# Reshaping a nanobody against a CopG domain protein

The target is a CopG domain DNA-binding protein from Metallosphaera: MEIKEFIEGNKKTIILDEDLHRIITFRIDRETNKRLEELSAKLNVTKTKLILNMIMKFLAEDEQRRILILQYPVTINSNSIIGVRVTESLLSMFIEKVPTEYPYTVALRKIVTFYTNDIRENIL

The starting nanobody, numbered sequentially along its chain: QVQLVESGGGLVQAGGSLRLSCAASGLTFSTYNMGWFRQAPGKEREFVAAIDTGGSTTYADSVKGRFTISRDNSKNTQYLQMNSLKPEDTAVYYCAAAPPRRRGDEGIWDYWGQGTQVTVSS

Backbone model:
């Protein structure tokens, strides 16, 4: 009972539920989300693609740099909920690189806030 | 094998209501966070609503006050009551399930239904 049972006659977009994207939802402050939307419009790329690039950039950092990013100050007074589609392999790599003291959704909040707002970073 | 099966979709006029159901099997339903997502043509799948194991609910800003998520653990079913429907609500609606993670995560959605079409005409 596996992947093929999810193919509806004429579509194969569901066939790879393990290689298909998983969706992660996380909270981010509304101001950062607004900047992310502005960046998405300016660069003509989706918010999801921007977030995926931020995750990949985080994974490419060395351990000390990842720790500094995860310490980035984040205001939690007002929140938007963001969903991001990630491949299973990207999710597995992300899980391995997040230190045990951070919930994964908190780590995502920190990562996205850092790369969206730090003027020294080029996310593309 | 986990299965999530949505029902209750259809065509409705703006201002109308629909109630979606999602029947779950192959999991211990009471231990899963349940949710609804939607995907309009040409758009990314987006979060709509979630209900945790204790009954606490969360909604996307675009649906707050109009949609109500609920669950009945005795029937292994969650529901989405959609009121005051707008053409912008037209989408395929997906049931999703997320197990609680040891690290306090609540938003990694492992299991998905096939979707049910909701069409809101003006």
């Amino acid at each position: 009972m596996e992947i093929k049972e999810f193919i509806e006659g004429n579509k194969k977009t569901i066939i790879l539920d393990e290689d298909l994207h998983r969706i992660i939802t996380f909270r981010i402050d509304r101001e950062t989300n607004k900047r992310l939307e502005e960046l998405s419009a300016k660069l003509n790329v989706t918010k999801t693609k921007l977030i995926l690039n931020m995750i990949m950039k985080f994974l490419a950092e060395d351990e000390q740099r990842r720790i500094l990013i995860l310490q980035y100050p984040v205001t939690i007074n007002s929140n938007s909920i963001i969903g991001v589609r990630v491949t299973e392999s990207l999710l597995s790599m992300f899980i391995e690189k997040v230190p045990t003291e951070y919930p994964y959704t908190v780590a995502l909040r920190k990562i996205v806030t850092f790369y969206t707002n730090d003027i020294r970073e080029n996310i593309l | 094998q986990v299965q999530l099966v949505e029902s209750g979709g259809g065509l409705v006029q703006a201002g109308g209501s629909l109630r979606l159901s999602c029947a779950a099997s192959g999991l211990t339903f009471s231990t899963y966070n349940m949710g609804w997502f939607r995907q309009a043509p040409g758009k990314e799948r987006e979060f709509v609503a979630a209900i945790d194991t204790g009954g606490s609910t969360t909604y996307a800003d675009s649906v707050k006050g109009r949609f109500t998520i609920s669950r009945d653990n005795s029937k292994n079913t969650q529901y989405l009551q959609m009121n005051s429907l707008k053409p912008e609500d037209t989408a395929v609606y997906y049931c999703a399930a997320a197990p609680p993670r040891r690290r306090g995560d609540e938003g990694i959605w492992d299991y998905w239904g096939q979707g049910t079409q909701v069409t809101v005409s003006s």

Every structure and outcome here is computed by a structural model, and none has been checked by experiment.

1. The binder's D110, in the CDR3 loop, forms a salt bridge with the target's R22. Does D110I make this nanobody a weaker binder? Yes, it is predicted to be weaker, and the model can no longer place it reliably. Isoleucine cannot pair with a positive charge, so the lost salt bridge is the likely cause. The starting sequence remains the working design.

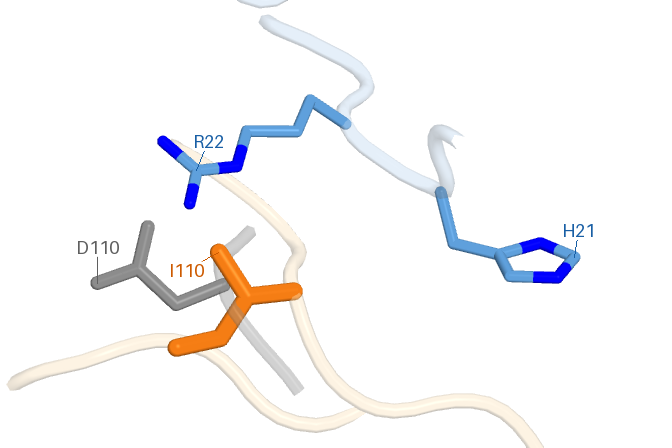
D110I beside the target's H21 and R22, with the old side chain in gray, the new one in orange and target residues in blue. Each close-up shows one of several predicted models, with close polar atoms joined by dashes; the text follows the consensus of the predictions, so the two can differ.

2. In CDR3, R102 has no lasting contact with the target, while W109 makes a backbone hydrogen bond with target I23 and both touches and hydrogen-bonds to target T25. What does R102K+W109F do to the interaction? It is predicted to loosen it greatly, leaving no dependable binding position. Phenylalanine lacks tryptophan's ring NH, which makes W109F a suspect, but the two replacements cannot be judged separately. Neither is kept.

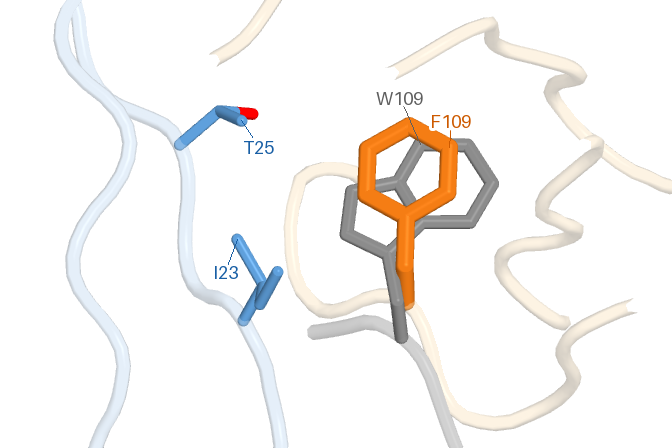
W109F with the target's I23 and T25.

3. Y59, in CDR2, makes no consistent contact with the target. Does Y59N leave the target bound more firmly than the working design does? Yes, more firmly, according to the prediction. N59 also stays out of contact, although the binder's I108 now reaches target Y104. Any effect is presumably indirect, and the contacts do not reveal how it arises. Y59N joins the working design.

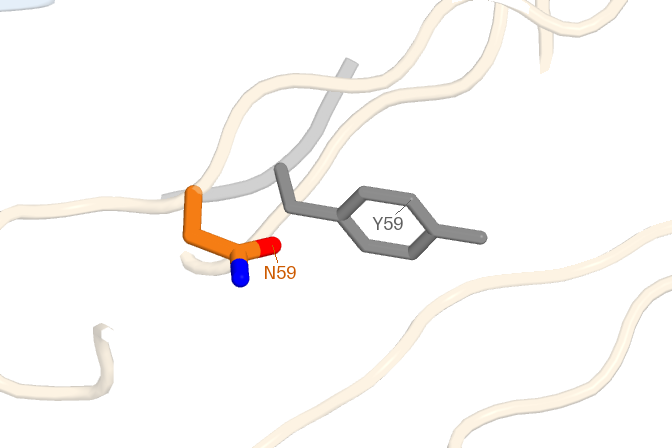
Y59N, with no target residue near enough to draw.

4. The binder's G107 makes a backbone hydrogen bond with target T25, and its neighbor I108 rests against target I24, L91 and Y104. Does G107T+I108V weaken binding? Yes, the model predicts that it does. T107 keeps the backbone bond, but V108 leaves those three residues and touches target R22 instead. New hydrogen bonds from the binder's D61 and R103 do not make up the difference. Valine may be too short for that hydrophobic patch, though threonine could share the blame. Both are dropped.

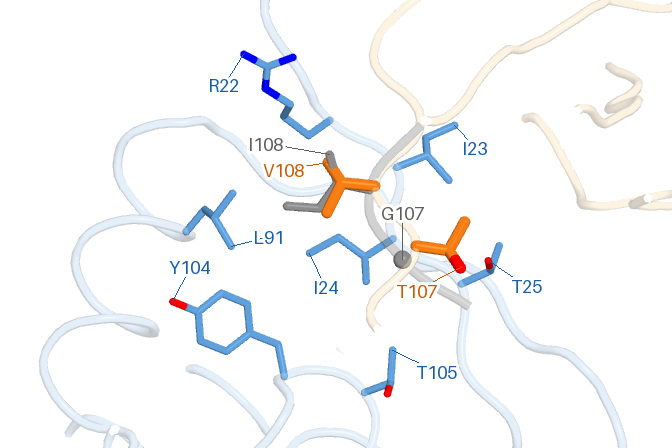
G107T+I108V among the target's R22, I23, I24, T25, L91, Y104 and T105.

5. The binder's G107 meets target T25 through its backbone alone. What does G107D do to the interaction? It loosens it in the model. The backbone bond survives and a further hydrogen bond to T25 appears, so lost contacts are no explanation. Perhaps it is costly to draw a carboxylate out of water here without a positive partner. Glycine stays in the working design.

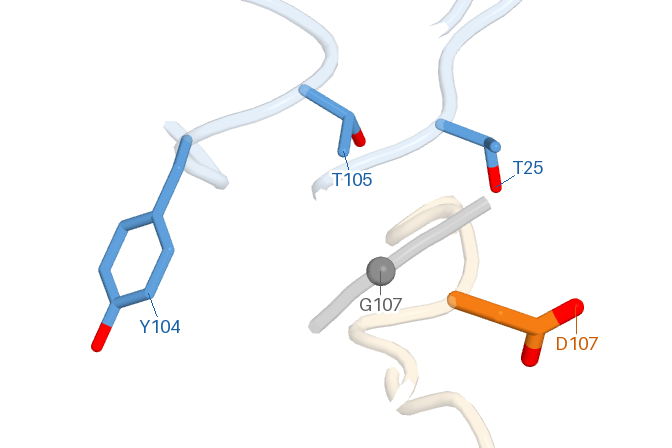
G107D near the target's T25, Y104 and T105.

6. T58, in CDR2, lies against target I81. Is the target held more firmly with T58D? Yes, the predicted hold is firmer. D58 still touches I81 and adds a salt bridge with target R27. Elsewhere, the binder's D61 gains a hydrogen bond to target S80, while I108 slips away from target L91 and Y104. Placing an acid beside a target arginine probably accounts for the gain, and T58D is carried forward.

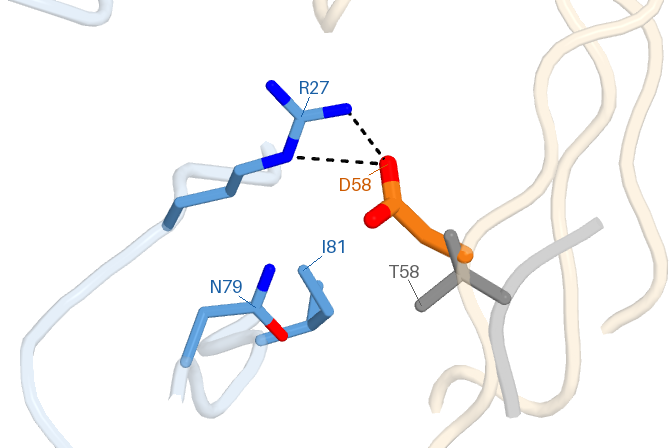
T58D with the target's R27, N79 and I81.

7. In CDR3, E106 has no stable target contact, and G107 has its backbone bond to target T25. Does E106D+G107F make for a weaker binder? No, a stronger one is predicted. D106 nestles against target P103 and Y104 and hydrogen-bonds to the backbone of Y104 and T105, where a helix begins. Aspartate is well suited to capping the free NH groups at the start of a helix. F107 keeps the backbone bond and leans on target T105. The binder's R101 also reaches target Y104, and R102 bonds to the backbone of target V98 and P99, while D61 loses its bond to target S80. The gain belongs to the pair, and both enter the working design.

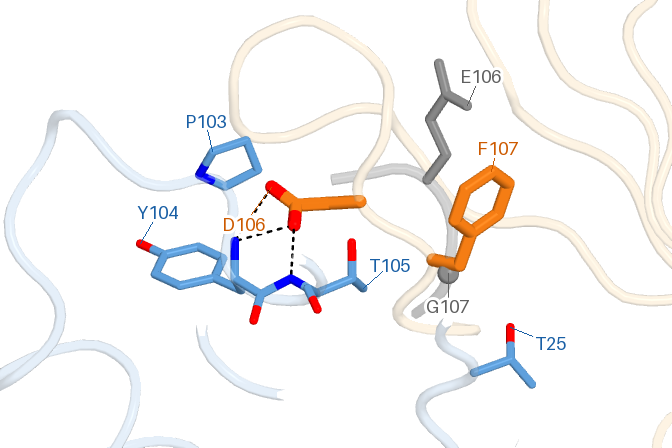
E106D+G107F beside the target's T25, P103, Y104 and T105.

8. The binder's D106 now touches target P103 and Y104 and bonds to the backbone of Y104 and T105. What does D106G do to the interaction? The computed interaction loosens. G106 makes no lasting contact, the binder's R101 leaves target Y104, and D58 loses a hydrogen bond it had acquired with target N79. With F107 still present, this suggests that the aspartate side chain contributes in its own right. D106 stays.

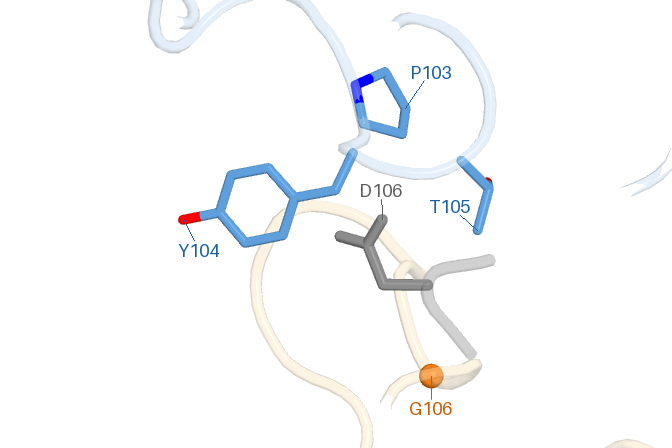
D106G next to the target's P103, Y104 and T105.

9. The binder's D110 still forms its salt bridge with target R22. Does D110T give a firmer hold than the working design? No, the predicted hold is far less firm. T110 touches R22 and hydrogen-bonds to it, but carries no charge, and the binder's D58, R101 and R102 each lose a contact. Since both a greasy and a polar neutral residue do worse here, the negative charge seems to be what matters. D110 is retained.

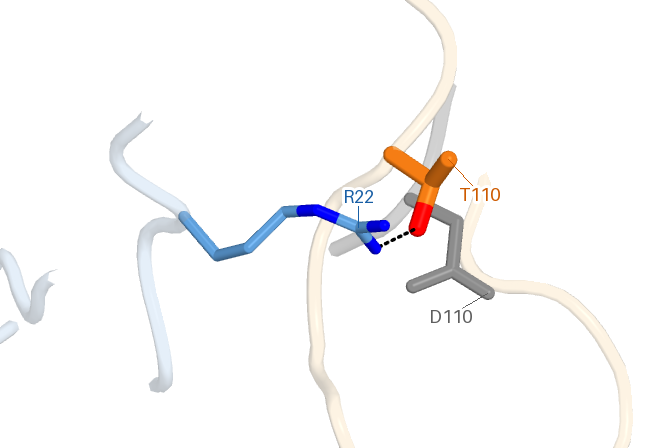
D110T with the target's R22.

10. T31, in CDR1, has no regular target contact, while the binder's D106 caps the helix at target Y104 and T105. Does T31S+D106M weaken binding? Yes, binding is expected to be weaker. S31 remains out of contact. M106 settles against target I24, Y104 and L108, but gives up the hydrogen bonds to the backbone. The binder's R103 gains bonds as D58, R101 and R102 lose contacts. Hydrophobic packing may be a poor trade for the cap, though this variant alone cannot separate the replacements. Neither is adopted.

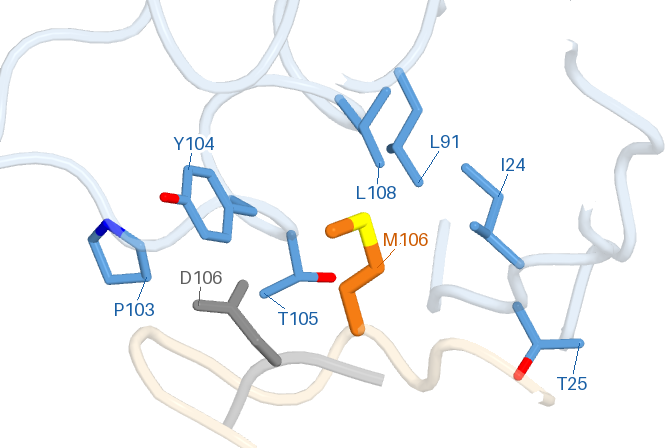
D106M among the target's I24, T25, L91, P103, Y104, T105 and L108.

11. The binder's T31 has no lasting partner on the target. What does T31S do to the interaction by itself? Nothing notable, as the predicted interaction holds about level. Serine makes no contact either, so the missing methyl group seems to matter little. That points to D106M as the source of the previous loss. The working design keeps T31.

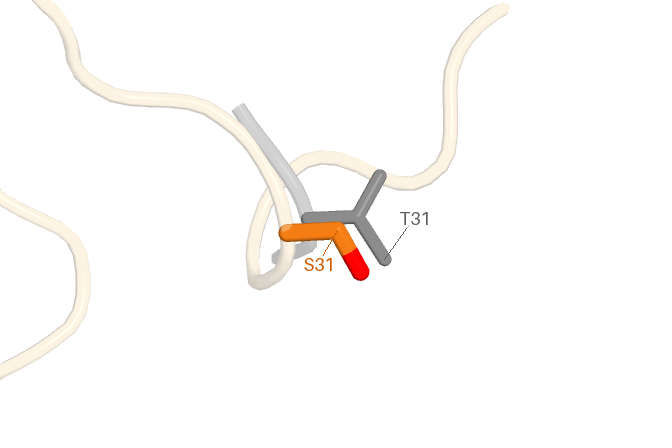
T31S, with no target residue close enough to show.

12. The binder's D58 pairs with target R27, hydrogen-bonds to N79 and touches I81, while the binder's R103 bonds to the backbone of target E101. Is the target bound more firmly with D58E+R103M? No, less firmly in the model. E58 preserves all of aspartate's contacts, whereas M103 loses the backbone bond and lies against target P103. That makes R103M the more visible suspect, but the longer, more flexible glutamate may also carry a cost. Both are set aside.

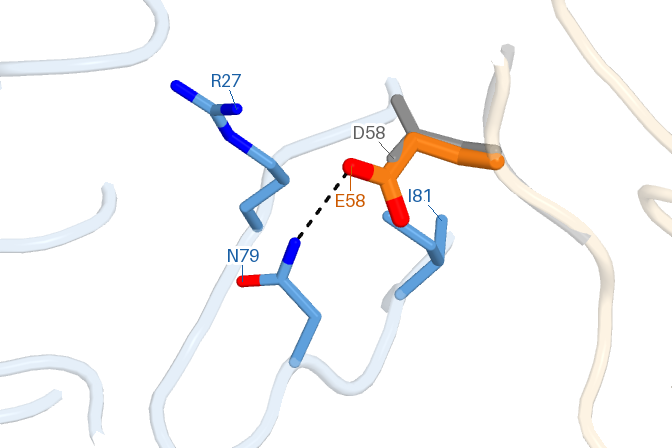
D58E with the target's R27, N79 and I81.

13. In the working design, the binder's R102 hydrogen-bonds to the backbone of target V98, P99 and Y102, touches T100 and P103, and both touches and bonds to Y104. Does R102Y make a weaker binder? Yes, a far weaker one by prediction. The new tyrosine finds no lasting contact. The binder's R103 takes over some of the backbone bonds, but R101 and D106 lose contacts. Arginine can donate hydrogen bonds to several backbone carbonyls at once, which tyrosine cannot, and that probably explains the drop. R102 stays.

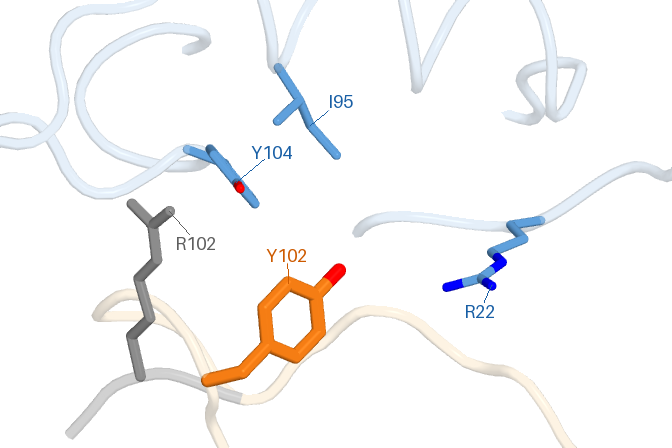
R102Y with the target's R22, I95 and Y104, showing the old binder laid onto the new pose.

14. The binder's R102 reaches along the target loop from V98 to P103 and on to Y104. What does the smaller replacement R102T do to the interaction? It loosens the modelled interaction. T102 makes no sustained contact, and again the binder's R103 steps in, bonding to target V98, Y102 and Y104, without restoring the result. A small residue and a bulky one both fall short, so the loop appears to favor arginine's reach and hydrogen bond donors. The working design is unchanged.

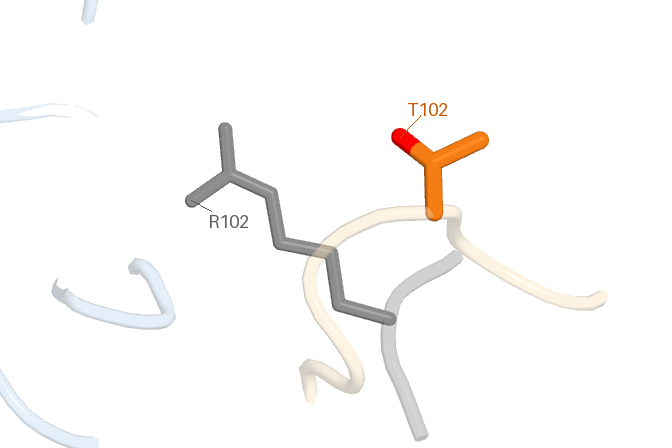
R102T, showing the old binder laid onto the new pose, with no target residue near enough to draw.

15. The binder's D58 engages target R27, N79 and I81, while W109 touches target I23, bonds to its backbone and hydrogen-bonds to T25. Does D58S+W109F hold the target more firmly? No, it is predicted to hold it far less firmly. S58 still touches I81, but swaps the R27 salt bridge for a hydrogen bond and loses N79. F109 keeps the backbone bond and touches T25 without hydrogen-bonding to it. The binder's D106 also loses part of its grip, and framework R45 comes near the like charge of target R85. Both variants containing W109F fare much worse, which hints that tryptophan matters, but it is never replaced alone. Neither replacement is kept.

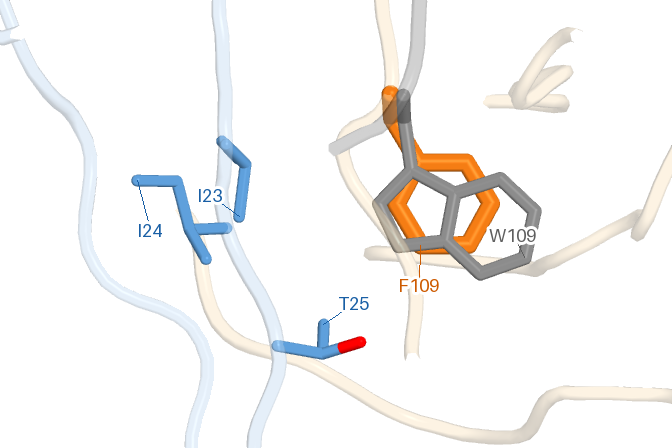
W109F beside the target's I23, I24 and T25.

The best design carries T58D+Y59N+E106D+G107F, and it is predicted to bind far better than the starting nanobody, with a confidently modelled interface. Its sequence is: QVQLVESGGGLVQAGGSLRLSCAASGLTFSTYNMGWFRQAPGKEREFVAAIDTGGSTDNADSVKGRFTISRDNSKNTQYLQMNSLKPEDTAVYYCAAAPPRRRGDDFIWDYWGQGTQVTVSS

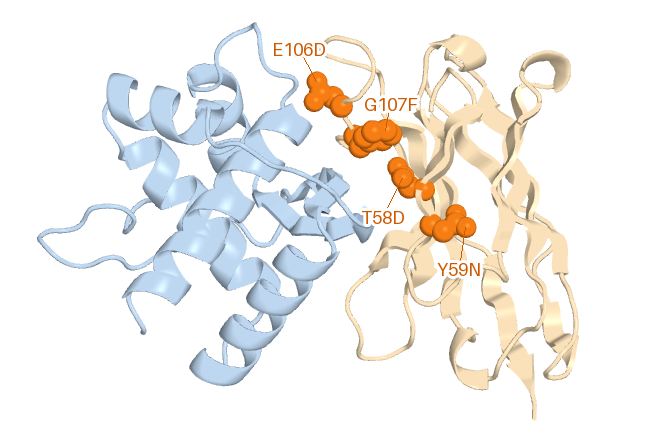
The whole final complex, with the target in pale blue, the binder in pale orange and the side chains that differ from the start as orange spheres.

The predictions favor a binder whose CDR3 runs along the target's R22 to T25 strand, pairing with it through the backbone at positions 107 and 109. Binder W109 adds a hydrogen bond to target T25, and I108 covers target I24, L91 and Y104, although neither is tested alone. Framework residues F37, R45, F47 and W112 complete the packing around target I23, T25 and I81.

Around that core, the model favors acids facing the target's arginines, with binder D110 at R22 and D58 at R27. The untested D61 likewise pairs with target R30. It also favors aspartate at binder position 106 to cap the helix at target Y104 and T105, and arginine at 102 to bond with the preceding loop's backbone. Phenylalanine suits position 107 in the company of D106, and asparagine at 59 helps for reasons the contacts leave unclear.

The changes to avoid, by these predictions, are a neutral residue at binder position 110, tyrosine or threonine at 102, glycine or methionine at 106, and aspartate at 107. Shrinking I108 or W109, or replacing R103, also calls for caution, though that evidence comes only from paired replacements.